Student: The target is an SHSP (small heat shock protein) domain-containing protein from Pentapetalae, possibly just one domain of it. Its site consists mostly of strands and loops.

The target sequence is: MDVVESERNYVLTVEVPGVSSKDIRVEVSDQKLTVMGMRRAWKVSAFSNESIMSYHKREITQGPYQITWPLPTNVNKDRVSAEFVEGFLQIIVPKL

The binder starts as this nanobody: QVQLQESGGGLVQAGGSLRLSCAASGSTDGIIRTGWYRQAPGKLRELVAAIYSDGRLTYADSVKGRFTISRDNAKNTVYLQMNSLKAEDTAVYYCNADVRSGGILEFYWGQGTQVTVSS

The two are predicted to dock like this:
């Protein structure tokens, strides 16, 4: 996760490969911003009538993930929004 | 929960116009931002335009001056007016909403509506 600051905003850029946007939530508390999500199991589209016999390699992480950033005191927590950009989630945190 | 329903897609000649609608239902009081994304075959989904609850607007550079996003609060509906359409605007258009409930921001999507621009 990268965090940049501009005159009016902080912008968080979070990598979300293999995560559906419907599985992502952002919790904003007084002290921190938390990105929560679920990496769903991949599947093989070529297997229309087949099942997996065995795994020869199995290294892709699945399941829940969570990323946290301590909030500055000068932010407008009620106006946090996000954009989805090419496998990234960009969270816009306006300053007061 | 929020449900989003797109409408207004279809086939149109280059240079023509379409208006897309995104009707929101359910717990709509928490909507902070409603946006339009599009995805053409073989391409990544991209932001087209967004309208914020405070009235702020954003547009992709490729649509500035041709597309206009607007909102009718009485109908809980966001519109995308698409003018001077080009073949490159052919895509499935998705409505998306950022919804805050308590301290949680959640994201909702519609099913998409096809826009096809022919010569």
């Amino acid at each position: 996760m990268d965090v940049v600051e501009s005159e009016r905003n902080y912008v968080l850029t979070v990598e979300v490969p293999g995560v559906s946007s419907k599985d992502i939530r952002v919790e904003v508390s007084d002290q921190k911003l938390t990105v929560m999500g679920m990496r769903r199991a991949w599947k093989v589209s070529a297997f229309s009538n087949e099942s997996i016999m065995s795994y020869h390699k199995r290294e892709i992480t699945q399941g829940p993930y969570q990323i946290t950033w301590p909030l500055p005191t000068n932010v407008n927590k009620d106006r946090v929004s996000a954009e989805f950009v090419e496998g990234f989630l960009q969270i816009i945190v306006p300053k007061l | 929960q929020v449900q989003l329903q797109e409408s207004g897609g279809g086939l149109v000649q280059a240079g023509g116009s379409l208006r897309l609608s995104c009707a929101a239902s359910g717990s709509t009081d928490g909507i902070i931002r409603t946006g339009w994304y599009r995805q053409a075959p073989g391409k990544l989904r991209e932001l087209v335009a967004a309208i914020y609850s405070d009235g702020r607007l954003t547009y992709a550079d490729s649509v500035k001056g041709r597309f206009t996003i607007s909102r009718d609060n009485a109908k809980n509906t966001v519109y995308l007016q698409m003018n001077s359409l080009k073949a490159e605007d052919t895509a499935v258009y998705y409505c998306n909403a950022d919804v805050r409930s308590g301290g949680i921001l959640e994201f909702y999507w519609g099913q998409g509506t096809q826009v096809t621009v022919s010569s």

How are its mutations judged?

Tutor: Every effect on binding described here comes from computed structures and their scoring, with no experiment behind it. Each candidate is made from, and compared with, the incumbent, the best design so far. Numbering is sequential along each chain and follows no antibody scheme.

Student: What does G102R in CDR3 do?

Tutor: It ranks lower. The glycine has no steady target contact, and the arginine variant cannot be placed reliably, so contacts don't explain the result. The loop may need glycine's flexibility.

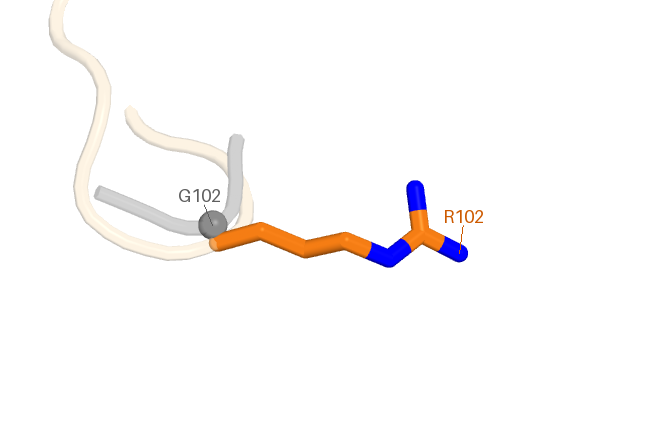
G102R, with no target residue near enough to draw; close-ups show old side chains in gray, new ones in orange and target residues in blue. Each close-up shows one of several predicted models, with close polar atoms joined by dashes; the description keeps to bonds found in a majority of the models.

Student: And D98I with F107L, both in CDR3?

Tutor: The pair ranks lower, with an uncertain pose. Binder D98 hydrogen-bonds to the backbone of target A82, while binder F107 rests against target I24, V26, A82 and F84. Isoleucine's side chain cannot hydrogen-bond and leucine is smaller than phenylalanine, so either could be responsible.

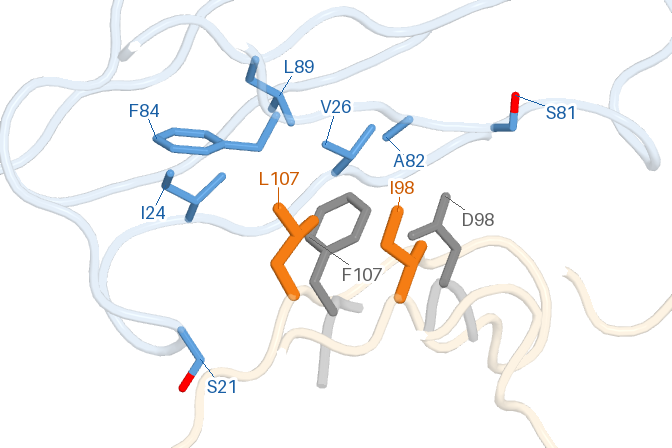
D98I and F107L among target I24, V26, A82 and F84.

Student: What about R100E and E106Q in the same loop?

Tutor: This candidate ranks lower and has no dependable pose. In the incumbent, R100 forms a salt bridge with target D78, and E106 lies against target R25. The mutations reverse one complementary charge and remove another, plausibly spoiling both pairings.

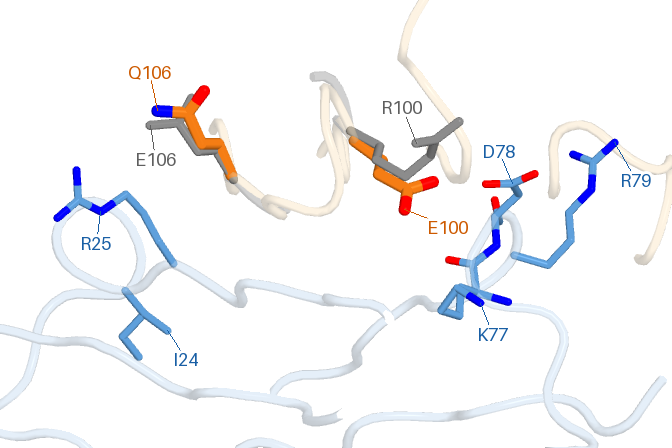
R100E and E106Q laid onto the earlier pose, near target R25 and D78.

Student: How does I32A in CDR1 fare?

Tutor: It ranks lower, and its placement is uncertain. The isoleucine only grazes target D78, V80 and S81, so its bulk may instead support the binder's own loops.

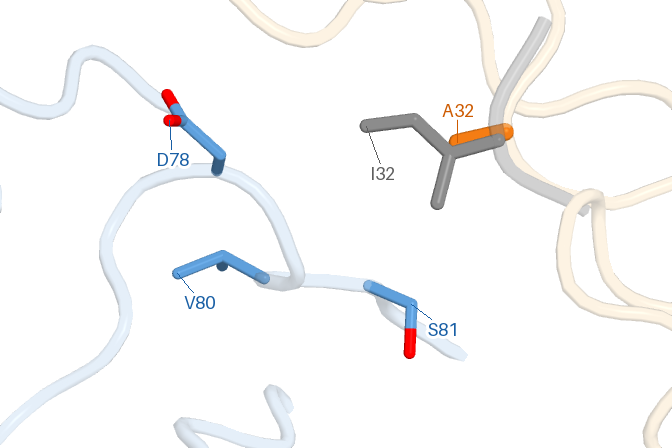
I32A beside target D78, V80 and S81.

Student: What happens with L105Q and F107E in CDR3?

Tutor: Together they rank lower, without a reliable pose. Binder L105 pairs its backbone with that of target V26 and nestles against target V26, V80 and S81. Both mutations bring polar groups to a largely hydrophobic surface, probably a poor match.

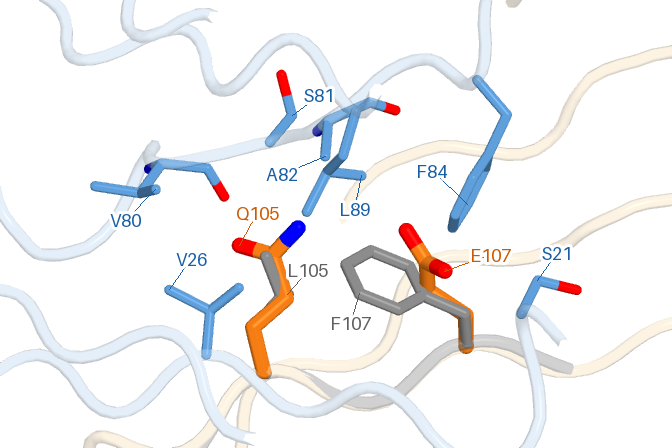
L105Q and F107E laid onto the earlier pose, near target V26, V80, A82 and F84.

Student: And S53D in CDR2 with L105D?

Tutor: That ranks lower, with no settled placement. Binder S53 hydrogen-bonds to target R79, which might welcome aspartate. Burying a charge in place of binder L105 seems the likelier problem, though the effects aren't separated.

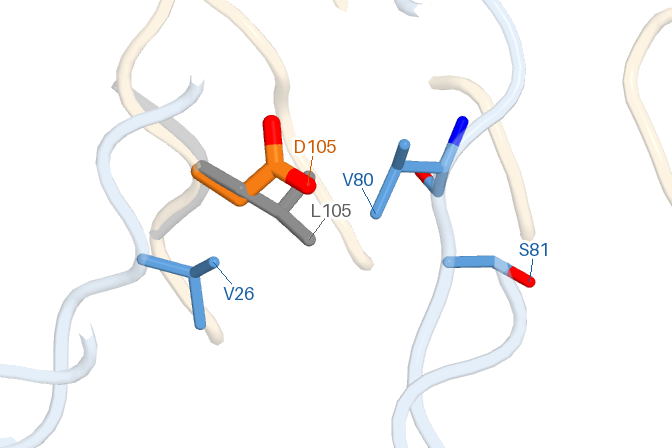
L105D laid onto the earlier pose, near target V26, V80 and S81.

Student: What about D54N in CDR2 with L105V?

Tutor: These rank lower too, so the starting design remains the incumbent. Binder D54 only brushes target R79. Its charge may still matter, or valine may be too short to replace leucine's packing, but the new pose is too uncertain to tell.

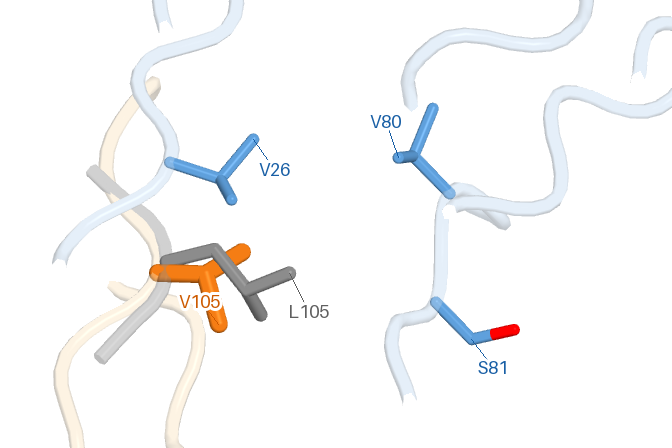
L105V beside target V26, V80 and S81.

Student: What does D98N do?

Tutor: It ranks far higher and becomes the incumbent. Asparagine keeps the hydrogen bond to the backbone of target A82, while binder R33 loses its own bond there. The contacts don't explain such a gain; perhaps a neutral amide is easier to bury against backbone than a charged carboxylate.

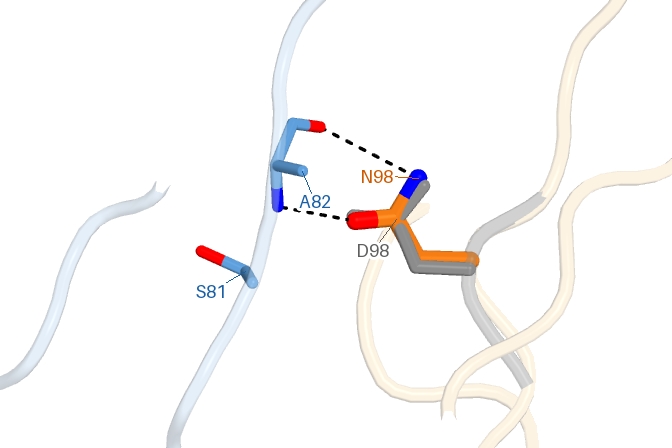
D98N beside target S81 and A82.

Student: How about F107I?

Tutor: The candidate ranks lower. Isoleucine still reaches target F84 but loses target I24, V26 and A82, suggesting that the ring is needed to span this patch. Binder N98 gains packing against target A82, while binder E106 loses its contact with target R25.

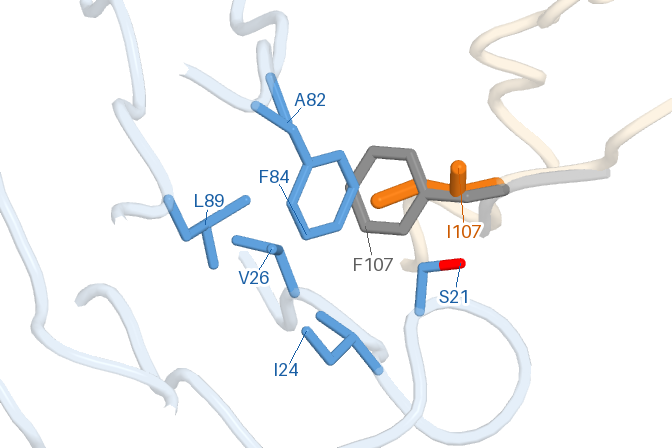
F107I among target I24, V26, A82 and F84.

Student: And Y52K in CDR2 with V99T in CDR3?

Tutor: They rank far lower, and the pose becomes unreliable. Binder Y52 scarcely meets target S81, and binder V99 has no steady target contact. Contacts offer little explanation, although either residue might support the binder's shape.

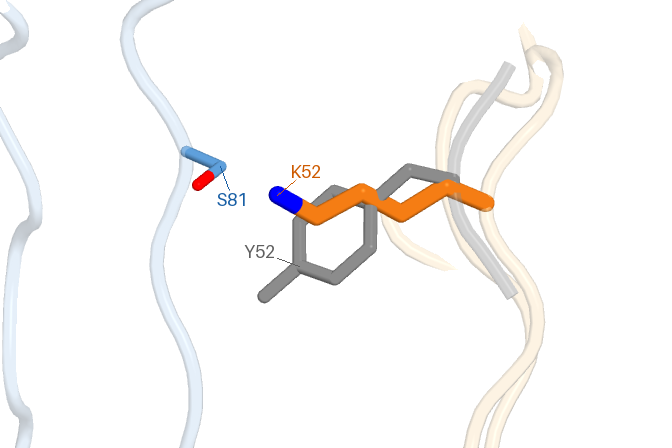
Y52K beside target S81.

Student: What comes of R33L in CDR1 with Y52H?

Tutor: This pair ranks higher, and both are carried forward. Binder position 33 trades packing and a salt bridge with target E83 for leucine packing against target S81. Histidine, like tyrosine, only skims that serine, and the binder's framework Y37 gains packing with target F84. A closer fit may outweigh the lost bridge, but neither mutation can take sole credit.

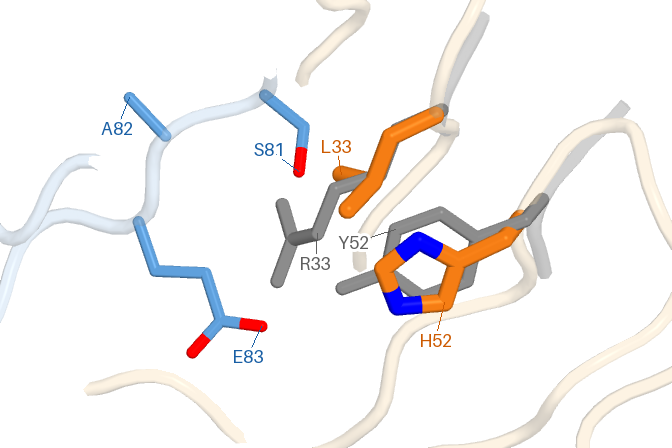
R33L and Y52H near target S81, A82 and E83.

Student: What about S53F with N96V in CDR3?

Tutor: The combination ranks lower. Binder S53 now only grazes target R79, and phenylalanine packs against it, while valine loses asparagine's faint contact with target F84. An added contact doesn't guarantee a better candidate.

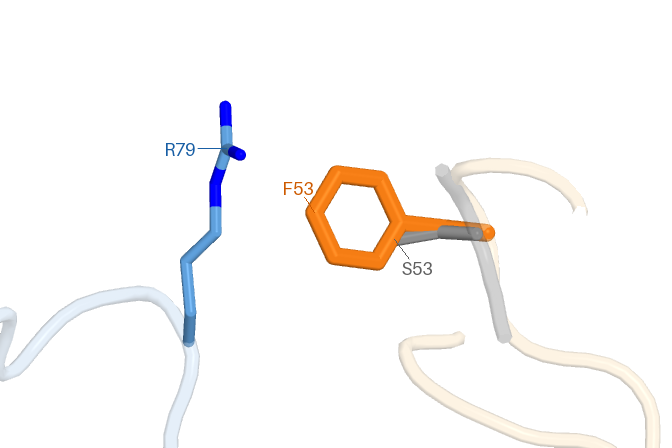
S53F beside target R79.

Student: How do T58N in CDR2 and F107Y fare?

Tutor: They rank far lower, with no trustworthy pose. Binder T58 has only slight contact with target E83. Tyrosine's hydroxyl may fit poorly among target I24, V26, A82 and F84, though T58N could contribute.

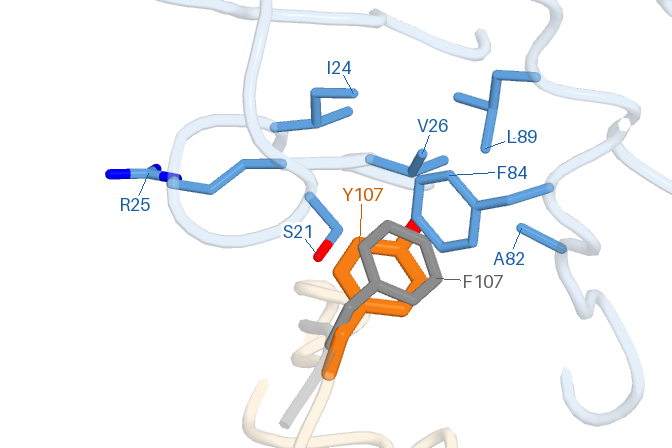
F107Y among target I24, V26, A82 and F84.

Student: And S53A?

Tutor: It ranks about the same, so the incumbent stays. Alanine loses the marginal contact with target R79, suggesting that the serine hydroxyl adds little here.

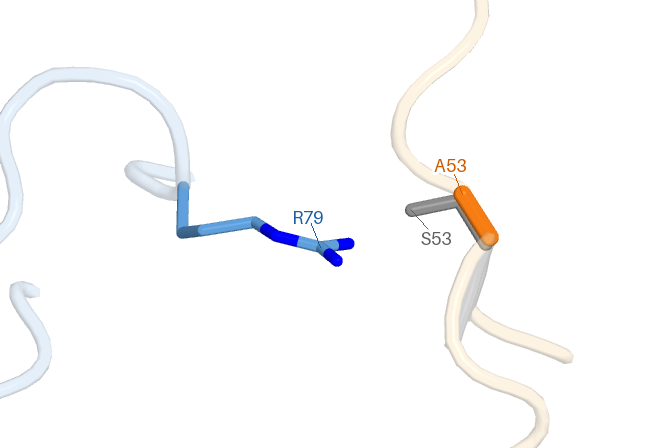
S53A beside target R79.

Student: What does R100K do?

Tutor: The ranking is essentially unchanged, and arginine stays. Lysine preserves both the packing and the salt bridge with target D78, so either long, positive side chain seems to serve.

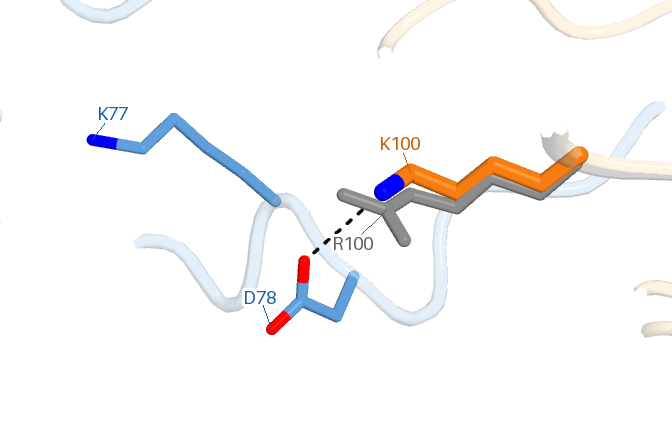
R100K near target K77 and D78.

Student: What about T58K with G103S in CDR3?

Tutor: This candidate ranks higher and becomes the incumbent. Lysine packs against target E83 and forms a salt bridge with it, while serine retains glycine's backbone hydrogen bond with target V28. Binder R100 leaves target D78 to lie against target V28 and hydrogen-bond to the backbone of target K77. The new charge pair is a plausible cause, but it isn't isolated.

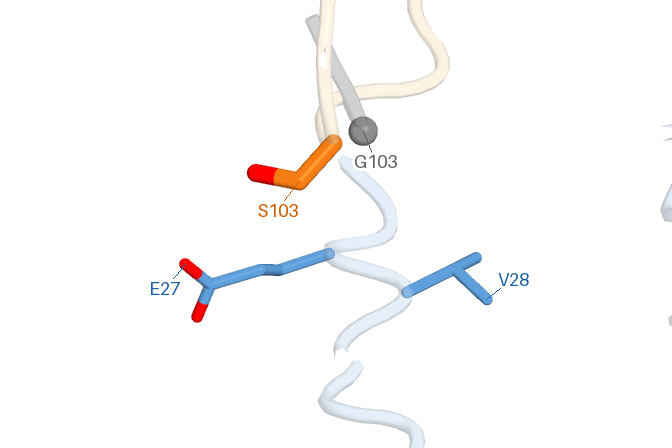
G103S beside target E27 and V28.

Student: How does H52N fare?

Tutor: It ranks about level and isn't kept. The faint contact with target S81 disappears. Target R79 loses packing from binder D54 but also escapes the nearby positive charge of binder R56, changes that may cancel.

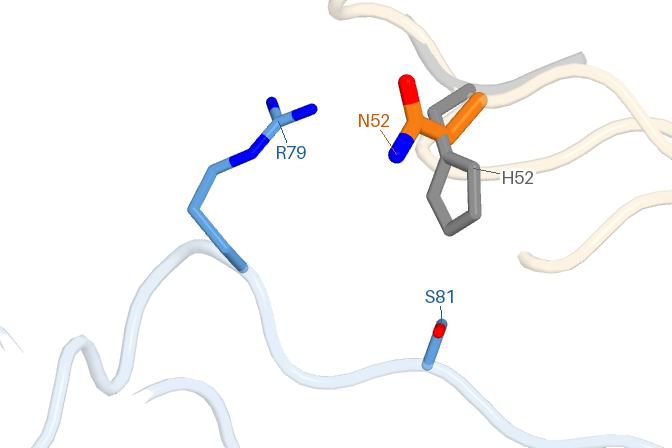
H52N near target R79 and S81.

Student: And R100P?

Tutor: Proline ranks far lower. It loses arginine's contacts with target V28 and K77 and hardly reaches target D78. Binder D54 and E106 also lose packing, although binder I32 gains packing with target S81 and binder S103 a hydrogen bond to target E27. Short, rigid proline may reshape CDR3.

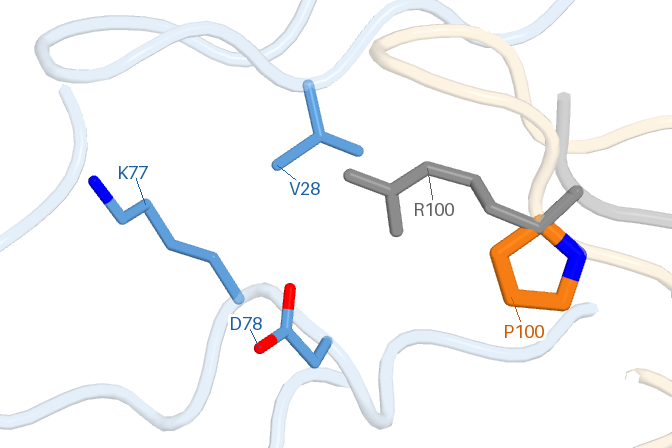
R100P near target V28, K77 and D78.

Student: Which design is best overall?

Tutor: The incumbent carrying R33L, Y52H, T58K, D98N and G103S ranks far higher than the start, with a confidently predicted interface.

Its sequence is: QVQLQESGGGLVQAGGSLRLSCAASGSTDGIILTGWYRQAPGKLRELVAAIHSDGRLKYADSVKGRFTISRDNAKNTVYLQMNSLKAEDTAVYYCNANVRSGSILEFYWGQGTQVTVSS

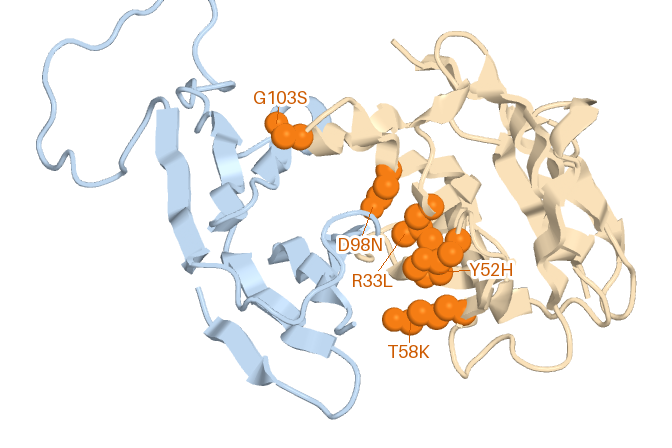
The final complex, with the target pale blue, the binder pale orange and side chains that differ from the start as orange spheres.

Student: What does this target want from a binder?

Tutor: The predictions favor a CDR3 whose backbone pairs with target V28 and V26 through positions 103 and 105. Binder L105 and F107 cover the hydrophobic surface around target V26, while framework Y37 and W109 meet target F84. Neutral asparagine at binder position 98, bonding to the backbone of target A82, is the clearest single gain.

Around that core, they favor a long, positive side chain at binder position 100. Leucine at 33 against target S81 and lysine at 58 against target E83 also look useful, though each arrives with another mutation. Binder positions 52 and 53 tolerate asparagine and alanine, respectively. The predictions argue against replacing binder F107, trimming I32 to alanine, or putting proline at 100 or arginine at 102. On the evidence of paired mutations only, they also disfavor shorter or polar side chains at 105.